# Nanobody variants against the KaiA C-terminal domain

The starting design is a nanobody that sits against a mostly helical surface on the C-terminal domain of the circadian clock protein KaiA, touching it with all three CDR loops and part of its framework. The structures and binding effects here are model predictions, so experiments might show something different.

Target: KPSHFYRNFSPQEKQEYLEDLSSQYREIILSYFSDEGTVNDLLDQFVNQAFFADLAISQILEIHMELMDEFSQHLKLEGRSEEVLLDYRLVLIDILAHLGEMYRRSIPR

Starting nanobody: QLQLVESGGGLVQAGGSMRLSCAASRNISSYIMGWHRQAPGKQRELVAKIFKDAIYYADSVKGRFTISRDNTKNTVYLQMNSLKVEDTAVYYCAALSPGSGRLYWGQGTQVTVSS

Structure prediction before any mutation:
Amino acid sequence: KPSHFYRNFSPQEKQEYLEDLSSQYREIILSYFSDEGTVNDLLDQFVNQAFFADLAISQILEIHMELMDEFSQHLKLEGRSEEVLLDYRLVLIDILAHLGEMYRRSIPR
Amino acid sequence: QLQLVESGGGLVQAGGSMRLSCAASRNISSYIMGWHRQAPGKQRELVAKIFKDAIYYADSVKGRFTISRDNTKNTVYLQMNSLKVEDTAVYYCAALSPGSGRLYWGQGTQVTVSS
């Protein structure tokens, strides 16, 4: 069933939407392994926003990969290990699990 | 800052009809507007949404519920027909601006369908 919401955005709307979503994703990454309890709210906001706009999962993967490339460059310039980037894959998995649950709930039983 | 205020909820018998309204504090023509609901003990679920010419309904309400909007009144409606006890929930209006990426929620309106 074609919803086409994100696909119906103008080119400028798509750019602004993706820029904001990427900023949110960065905030989630930076907060994910903290001992603060705010990350679940950030995840919920991100996931609901992506679901509400019918954003393709491949676009979420692109956001993740672009940020990981950026972090990799920064870590290399600082002479730091890049192993933390493997941990950030847990954030992607968590987001996909939330979206999967939302799609499961939207399917009639 | 966008404010959303739902109205129109209440008690209705199964098989009946009810119309919900969501008044927005500013122009909504460029927003994705939608309705979610949350039944006791369950998670919030999307019911319907509208953006320009695109409309989506959850399979559980398709054919019974109709979403519409009046951009001149900054208002979104949810017409609910053939109501079932399973439709009992708090209904929330939601809005997403593509440009800002922010998802806004109203405070909700209770719909109770009695058998």

Numbering runs sequentially along each chain, with no antibody scheme, and residues belong to the nanobody unless marked as KaiA's or the target's. Ile32, His36, Leu46, Lys49, Ala94, Leu96 and Leu103 gather around KaiA's Phe52. CDR2 covers the target's Phe5, while Lys49 forms a salt bridge with KaiA's Asp54. Each mutant is compared with the parent sequence, meaning the best design so far.

1. We begin in CDR2, changing phenylalanine 51 to tyrosine and alanine 54 to glutamate. The phenylalanine lies against KaiA's Phe5, Asn8 and Phe9, and the alanine against that same Phe5. The mutant is predicted to bind more tightly and becomes the parent sequence. Tyr51 hydrogen-bonds to the target's Glu13, and Glu54 to its Asn8 and His4 backbone. Both still touch KaiA's Phe5, so the pair probably helps by adding polar bonds while preserving that packing.

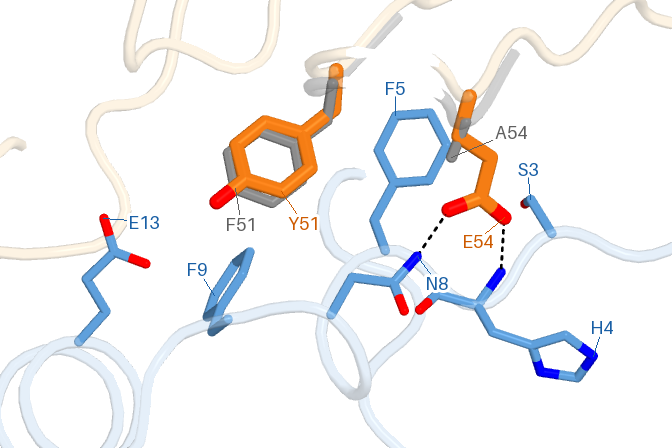
Phenylalanine 51 to tyrosine and alanine 54 to glutamate near KaiA's Phe5, Asn8 and Glu13, with old side chains gray, new ones orange and target residues blue. These views use one predicted model apiece and draw its polar contacts as dashes; the text goes by what most predictions agree on, which may be fewer bonds.

2. In CDR1 we change tyrosine 31 to serine, at a position with no lasting contact with KaiA. Predicted affinity increases, and the replacement is carried forward. Serine makes no stable contact either. Glu54 now rests against the target's His4, but the contacts offer no clear explanation.

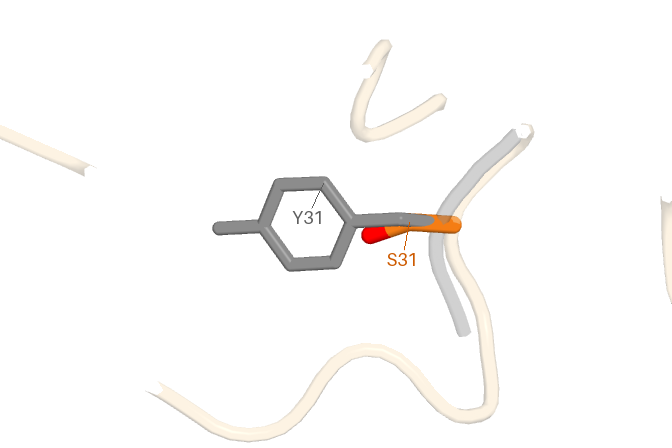
Tyrosine 31 to serine, with no target residue near enough to draw.

3. Next come arginine 102 to asparagine and leucine 103 to asparagine, in CDR3. The arginine grazes KaiA's Asp20, Gln45 and Gln49, while the leucine presses against its Asn48 and Phe52. This mutant underperforms badly in silico, and it cannot be placed reliably on the target. Putting a polar amide beside an aromatic ring plausibly costs hydrophobic packing, although losing the arginine may also matter.

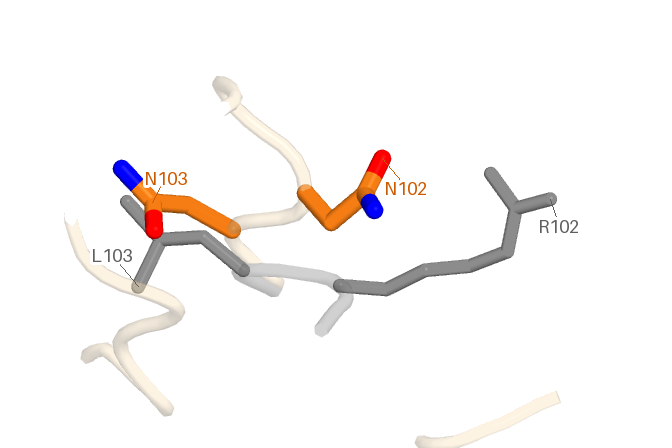
Arginine 102 and leucine 103 each changed to asparagine, with the old binder overlaid on the new pose and no target residue within drawing range.

4. Here the replacement is tyrosine 56 to lysine, where the CDR2 ring leans on KaiA's Ser3. Predicted affinity decreases slightly. Lysine only brushes that serine, and the neighbouring hydrogen bonds to the target's Glu13 and His4 disappear. A broad ring may support this edge better than a flexible chain.

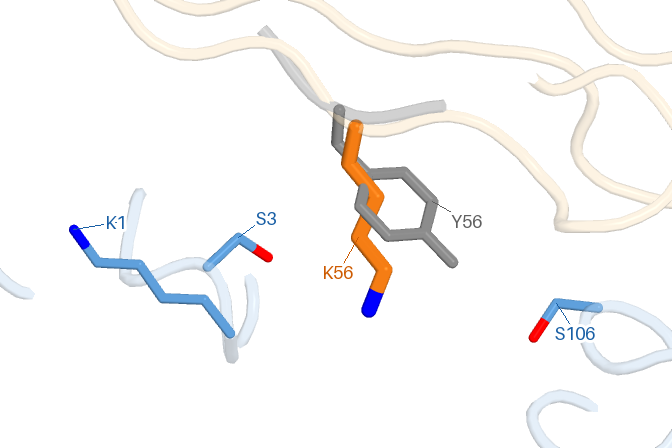
Tyrosine 56 to lysine beside KaiA's Lys1, Ser3 and Ser106.

5. Back in CDR3, we change proline 98 to glycine and glycine 101 to alanine. The proline contacts KaiA's Phe9 and Glu13, and the glycine's backbone bonds to the target's Gln49. The mutant is predicted to bind a little more weakly. Ala101 gains contacts with KaiA's Tyr17, Asp20 and Leu21, but Gly98 scarcely reaches the surface, and Leu46 leaves the target's Phe51 and Phe52. The lost packing may outweigh the gains.

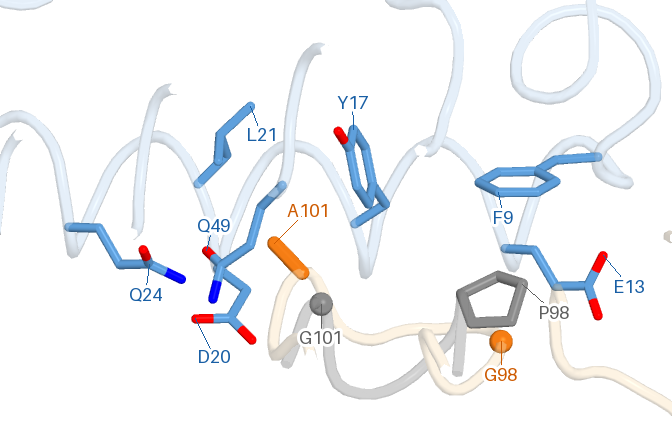
Proline 98 to glycine and glycine 101 to alanine among KaiA's Phe9, Glu13, Tyr17, Asp20 and Gln49.

6. This mutant combines glutamate 54 to serine with leucine 103 to lysine. The glutamate engages KaiA's His4, Phe5 and Asn8, and the leucine its Asn48 and Phe52. Predicted affinity decreases sharply, with no dependable binding arrangement. As in mutant 3, a polar residue replaces Leu103, which suggests a need for hydrophobicity there, though neither mutant isolates that position.

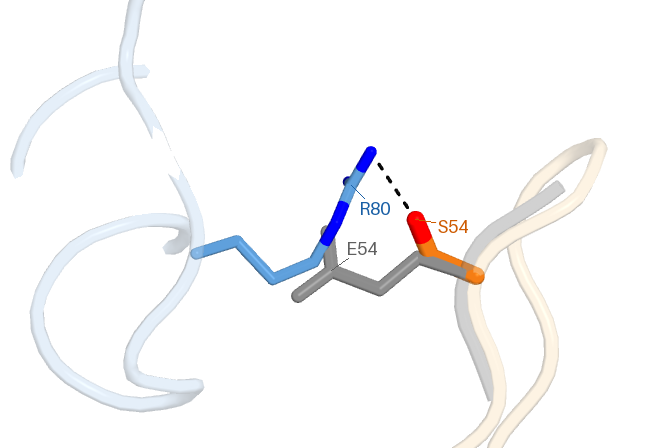
Glutamate 54 to serine near KaiA's Arg80, with the old binder overlaid on the new pose.

7. Now we take serine 31 to leucine and glutamate 54 to leucine. The serine has no regular partner, whereas the glutamate hydrogen-bonds to KaiA's His4 and Asn8. Predicted affinity is essentially unchanged, and the parent sequence stays. Leu31 finds no steady contact, while Leu54 lies against the target's Phe5 and Asn8. One might infer that packing makes up for the hydrogen bonds, but a paired change cannot establish that.

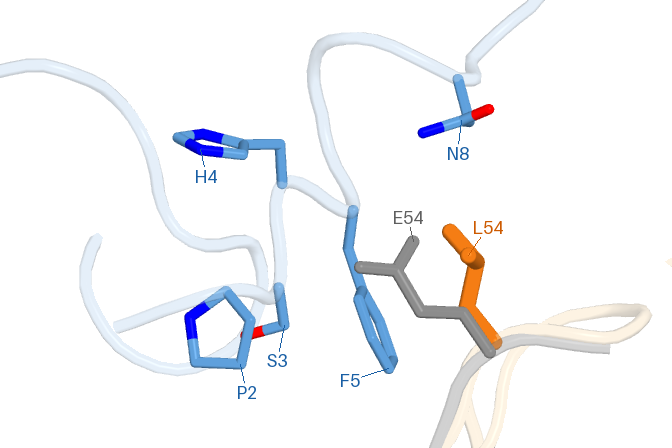
Glutamate 54 to leucine beside KaiA's His4, Phe5 and Asn8.

8. The CDR3 replacements here are proline 98 to valine and serine 100 to histidine. The proline rests on KaiA's Phe9 and Glu13, and the serine skims its Asp20. In silico the mutant performs about as well as the parent sequence, which we keep. Valine holds the proline's partners and histidine makes no lasting contact, so a compact nonpolar side chain may suffice at 98.

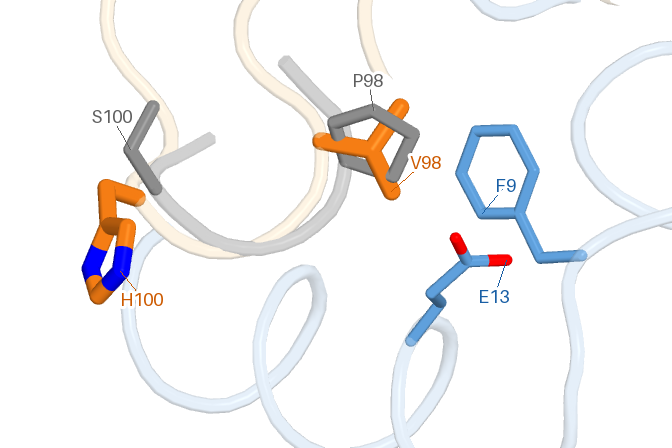
Proline 98 to valine and serine 100 to histidine, with KaiA's Phe9 and Glu13.

9. We now see glutamate 54 to leucine alone, replacing the side chain that meets KaiA's His4, Phe5 and Asn8. The mutant is predicted to bind far more weakly, and its placement is uncertain. Lost hydrogen bonds cannot be the whole reason, because mutant 7 tolerates the same replacement. The two differ only at position 31, whose contacts do not explain the gap.

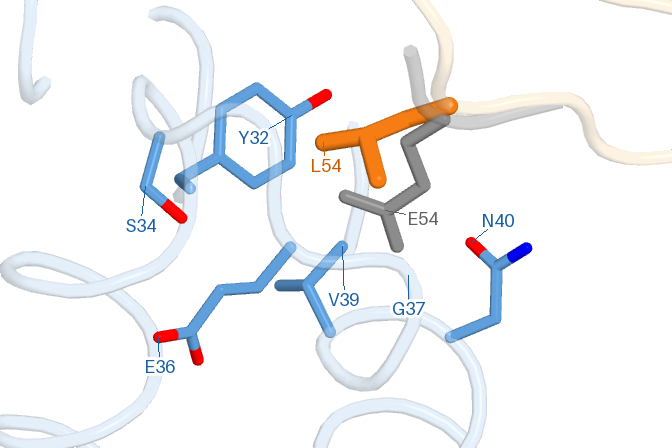
Glutamate 54 to leucine near KaiA's Tyr32, Glu36 and Asn40, with the old binder overlaid on the new pose.

10. Consider glutamate 54 to tyrosine together with glycine 101 to leucine. The glutamate bonds to KaiA's His4 and Asn8, and the glycine's backbone to its Gln49. This combination underperforms in silico. Tyr54 keeps a bond to the target's Asn8, and Leu101 reaches its Glu13 and Tyr17, but Pro98 loses KaiA's Phe9 and Gln43 loses its bond to KaiA's Arg105. The added bulk may shift the nanobody's seating.

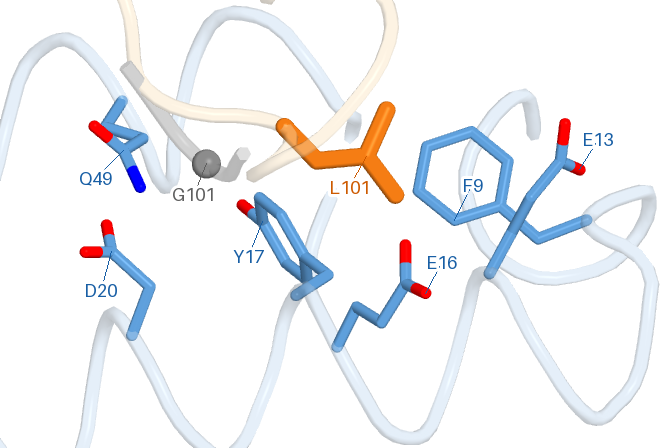
Glycine 101 to leucine beside KaiA's Glu13, Tyr17 and Gln49.

11. A single CDR3 replacement, arginine 102 to leucine, alters a residue in light contact with KaiA's Asp20, Gln45 and Gln49. Predicted affinity decreases. Leucine still grazes both glutamines but no longer the aspartate. Positive charge near that acidic residue may be useful even without a salt bridge, which would also fit mutant 3.

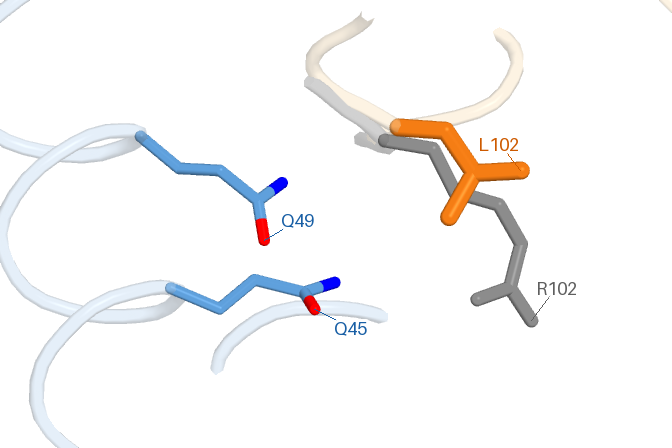
Arginine 102 to leucine near KaiA's Gln45 and Gln49.

12. In CDR2 we change isoleucine 50 to tyrosine and glutamate 54 to tyrosine. The isoleucine just reaches KaiA's Phe5, while the glutamate contacts its His4, Phe5 and Asn8. In silico, the mutant slightly underperforms. Tyr50 remains marginal, and Tyr54 keeps the target's Phe5 and Asn8 but loses its His4. Leu46 and Lys49 also lose contacts with KaiA's Phe51, perhaps outweighing a new salt bridge from Arg102 to the target's Glu27.

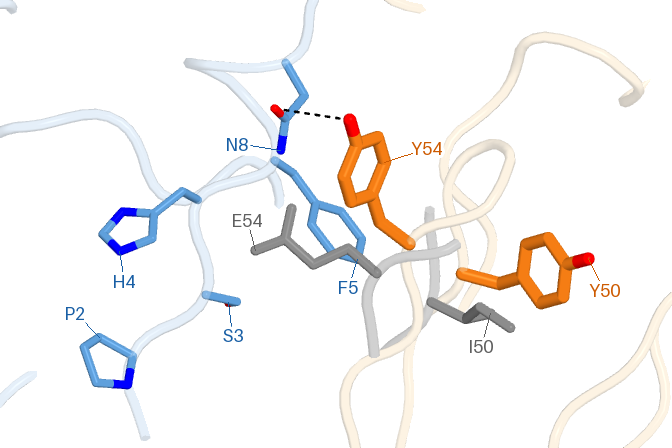
Isoleucine 50 and glutamate 54 each changed to tyrosine, beside KaiA's His4, Phe5 and Asn8.

13. Also in CDR2, we pair tyrosine 51 to arginine with glutamate 54 to leucine. The tyrosine touches KaiA's Phe5, Asn8 and Phe9 and bonds to its Glu13, and the glutamate bonds to its His4 and Asn8. The mutant outperforms in silico, and both replacements enter the parent sequence. Arg51 keeps the aromatic contacts, bonds to the backbone of KaiA's Asn8 and forms a salt bridge with its Glu13. Leu54 lies against the target's Phe5 and Asn8. Only Arg51 separates this mutant from mutant 9, so the charge pairing probably helps, though mutant 7 shows that Leu54 can be tolerated without it.

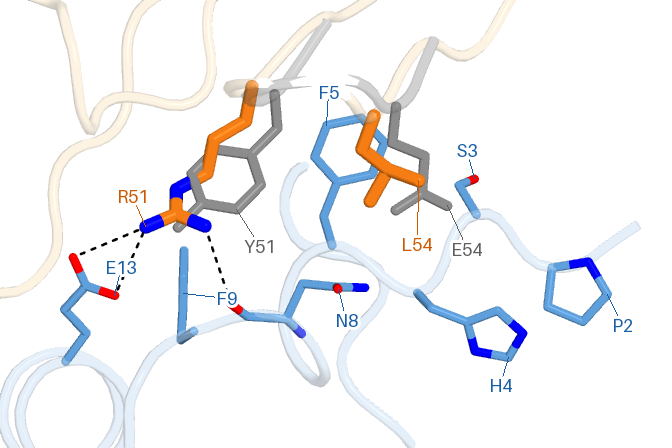
Tyrosine 51 to arginine and glutamate 54 to leucine among KaiA's Phe5, Asn8, Phe9 and Glu13.

14. In CDR1, isoleucine 32 to leucine changes a side chain nestled among KaiA's Phe5, Phe9, Phe52 and Ala53. The mutant is predicted to bind more weakly. Leucine loses the target's Phe9, and Pro98 loses its packing too. Since the two side chains are isomers, the position of the branch probably governs the fit.

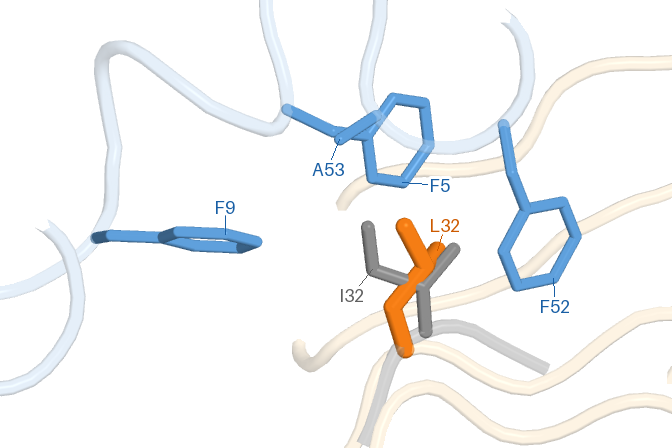
Isoleucine 32 to leucine among KaiA's Phe5, Phe9, Phe52 and Ala53.

The best design overall is mutant 13, which carries Ser31, Arg51 and Leu54 and is predicted to bind far more tightly than the start, with a confidently modelled interface.

Final nanobody: QLQLVESGGGLVQAGGSMRLSCAASRNISSSIMGWHRQAPGKQRELVAKIRKDLIYYADSVKGRFTISRDNTKNTVYLQMNSLKVEDTAVYYCAALSPGSGRLYWGQGTQVTVSS

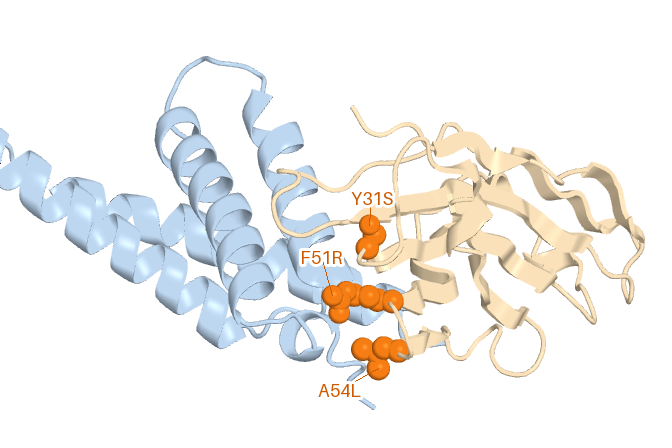
The whole final complex, with KaiA pale blue, the nanobody pale orange and side chains that differ from the start as orange spheres.

So what does KaiA want from a binder? The predictions favor close hydrophobic cover over its Phe5, Phe9 and Phe52, with isoleucine at nanobody position 32, proline or valine at 98 and probably leucine at 103. His36, Leu46, Lys49, Ala94 and Leu96 complete the surround of the target's Phe52, although none is varied here.

Around that core, the predictions favor a side chain at 51 that both lies on the aromatic rings and reaches KaiA's Glu13, as arginine does. They also favor arginine at 102, tyrosine at 56 and serine over tyrosine at 31. Position 54 depends on context: glutamate serves beside Tyr51 and leucine beside Arg51. The changes to avoid are leucine at 54 on its own, leucine at 32 or 102 and, on the weaker evidence of paired replacements, polar residues at 103, glycine at 98 and bulk at 101.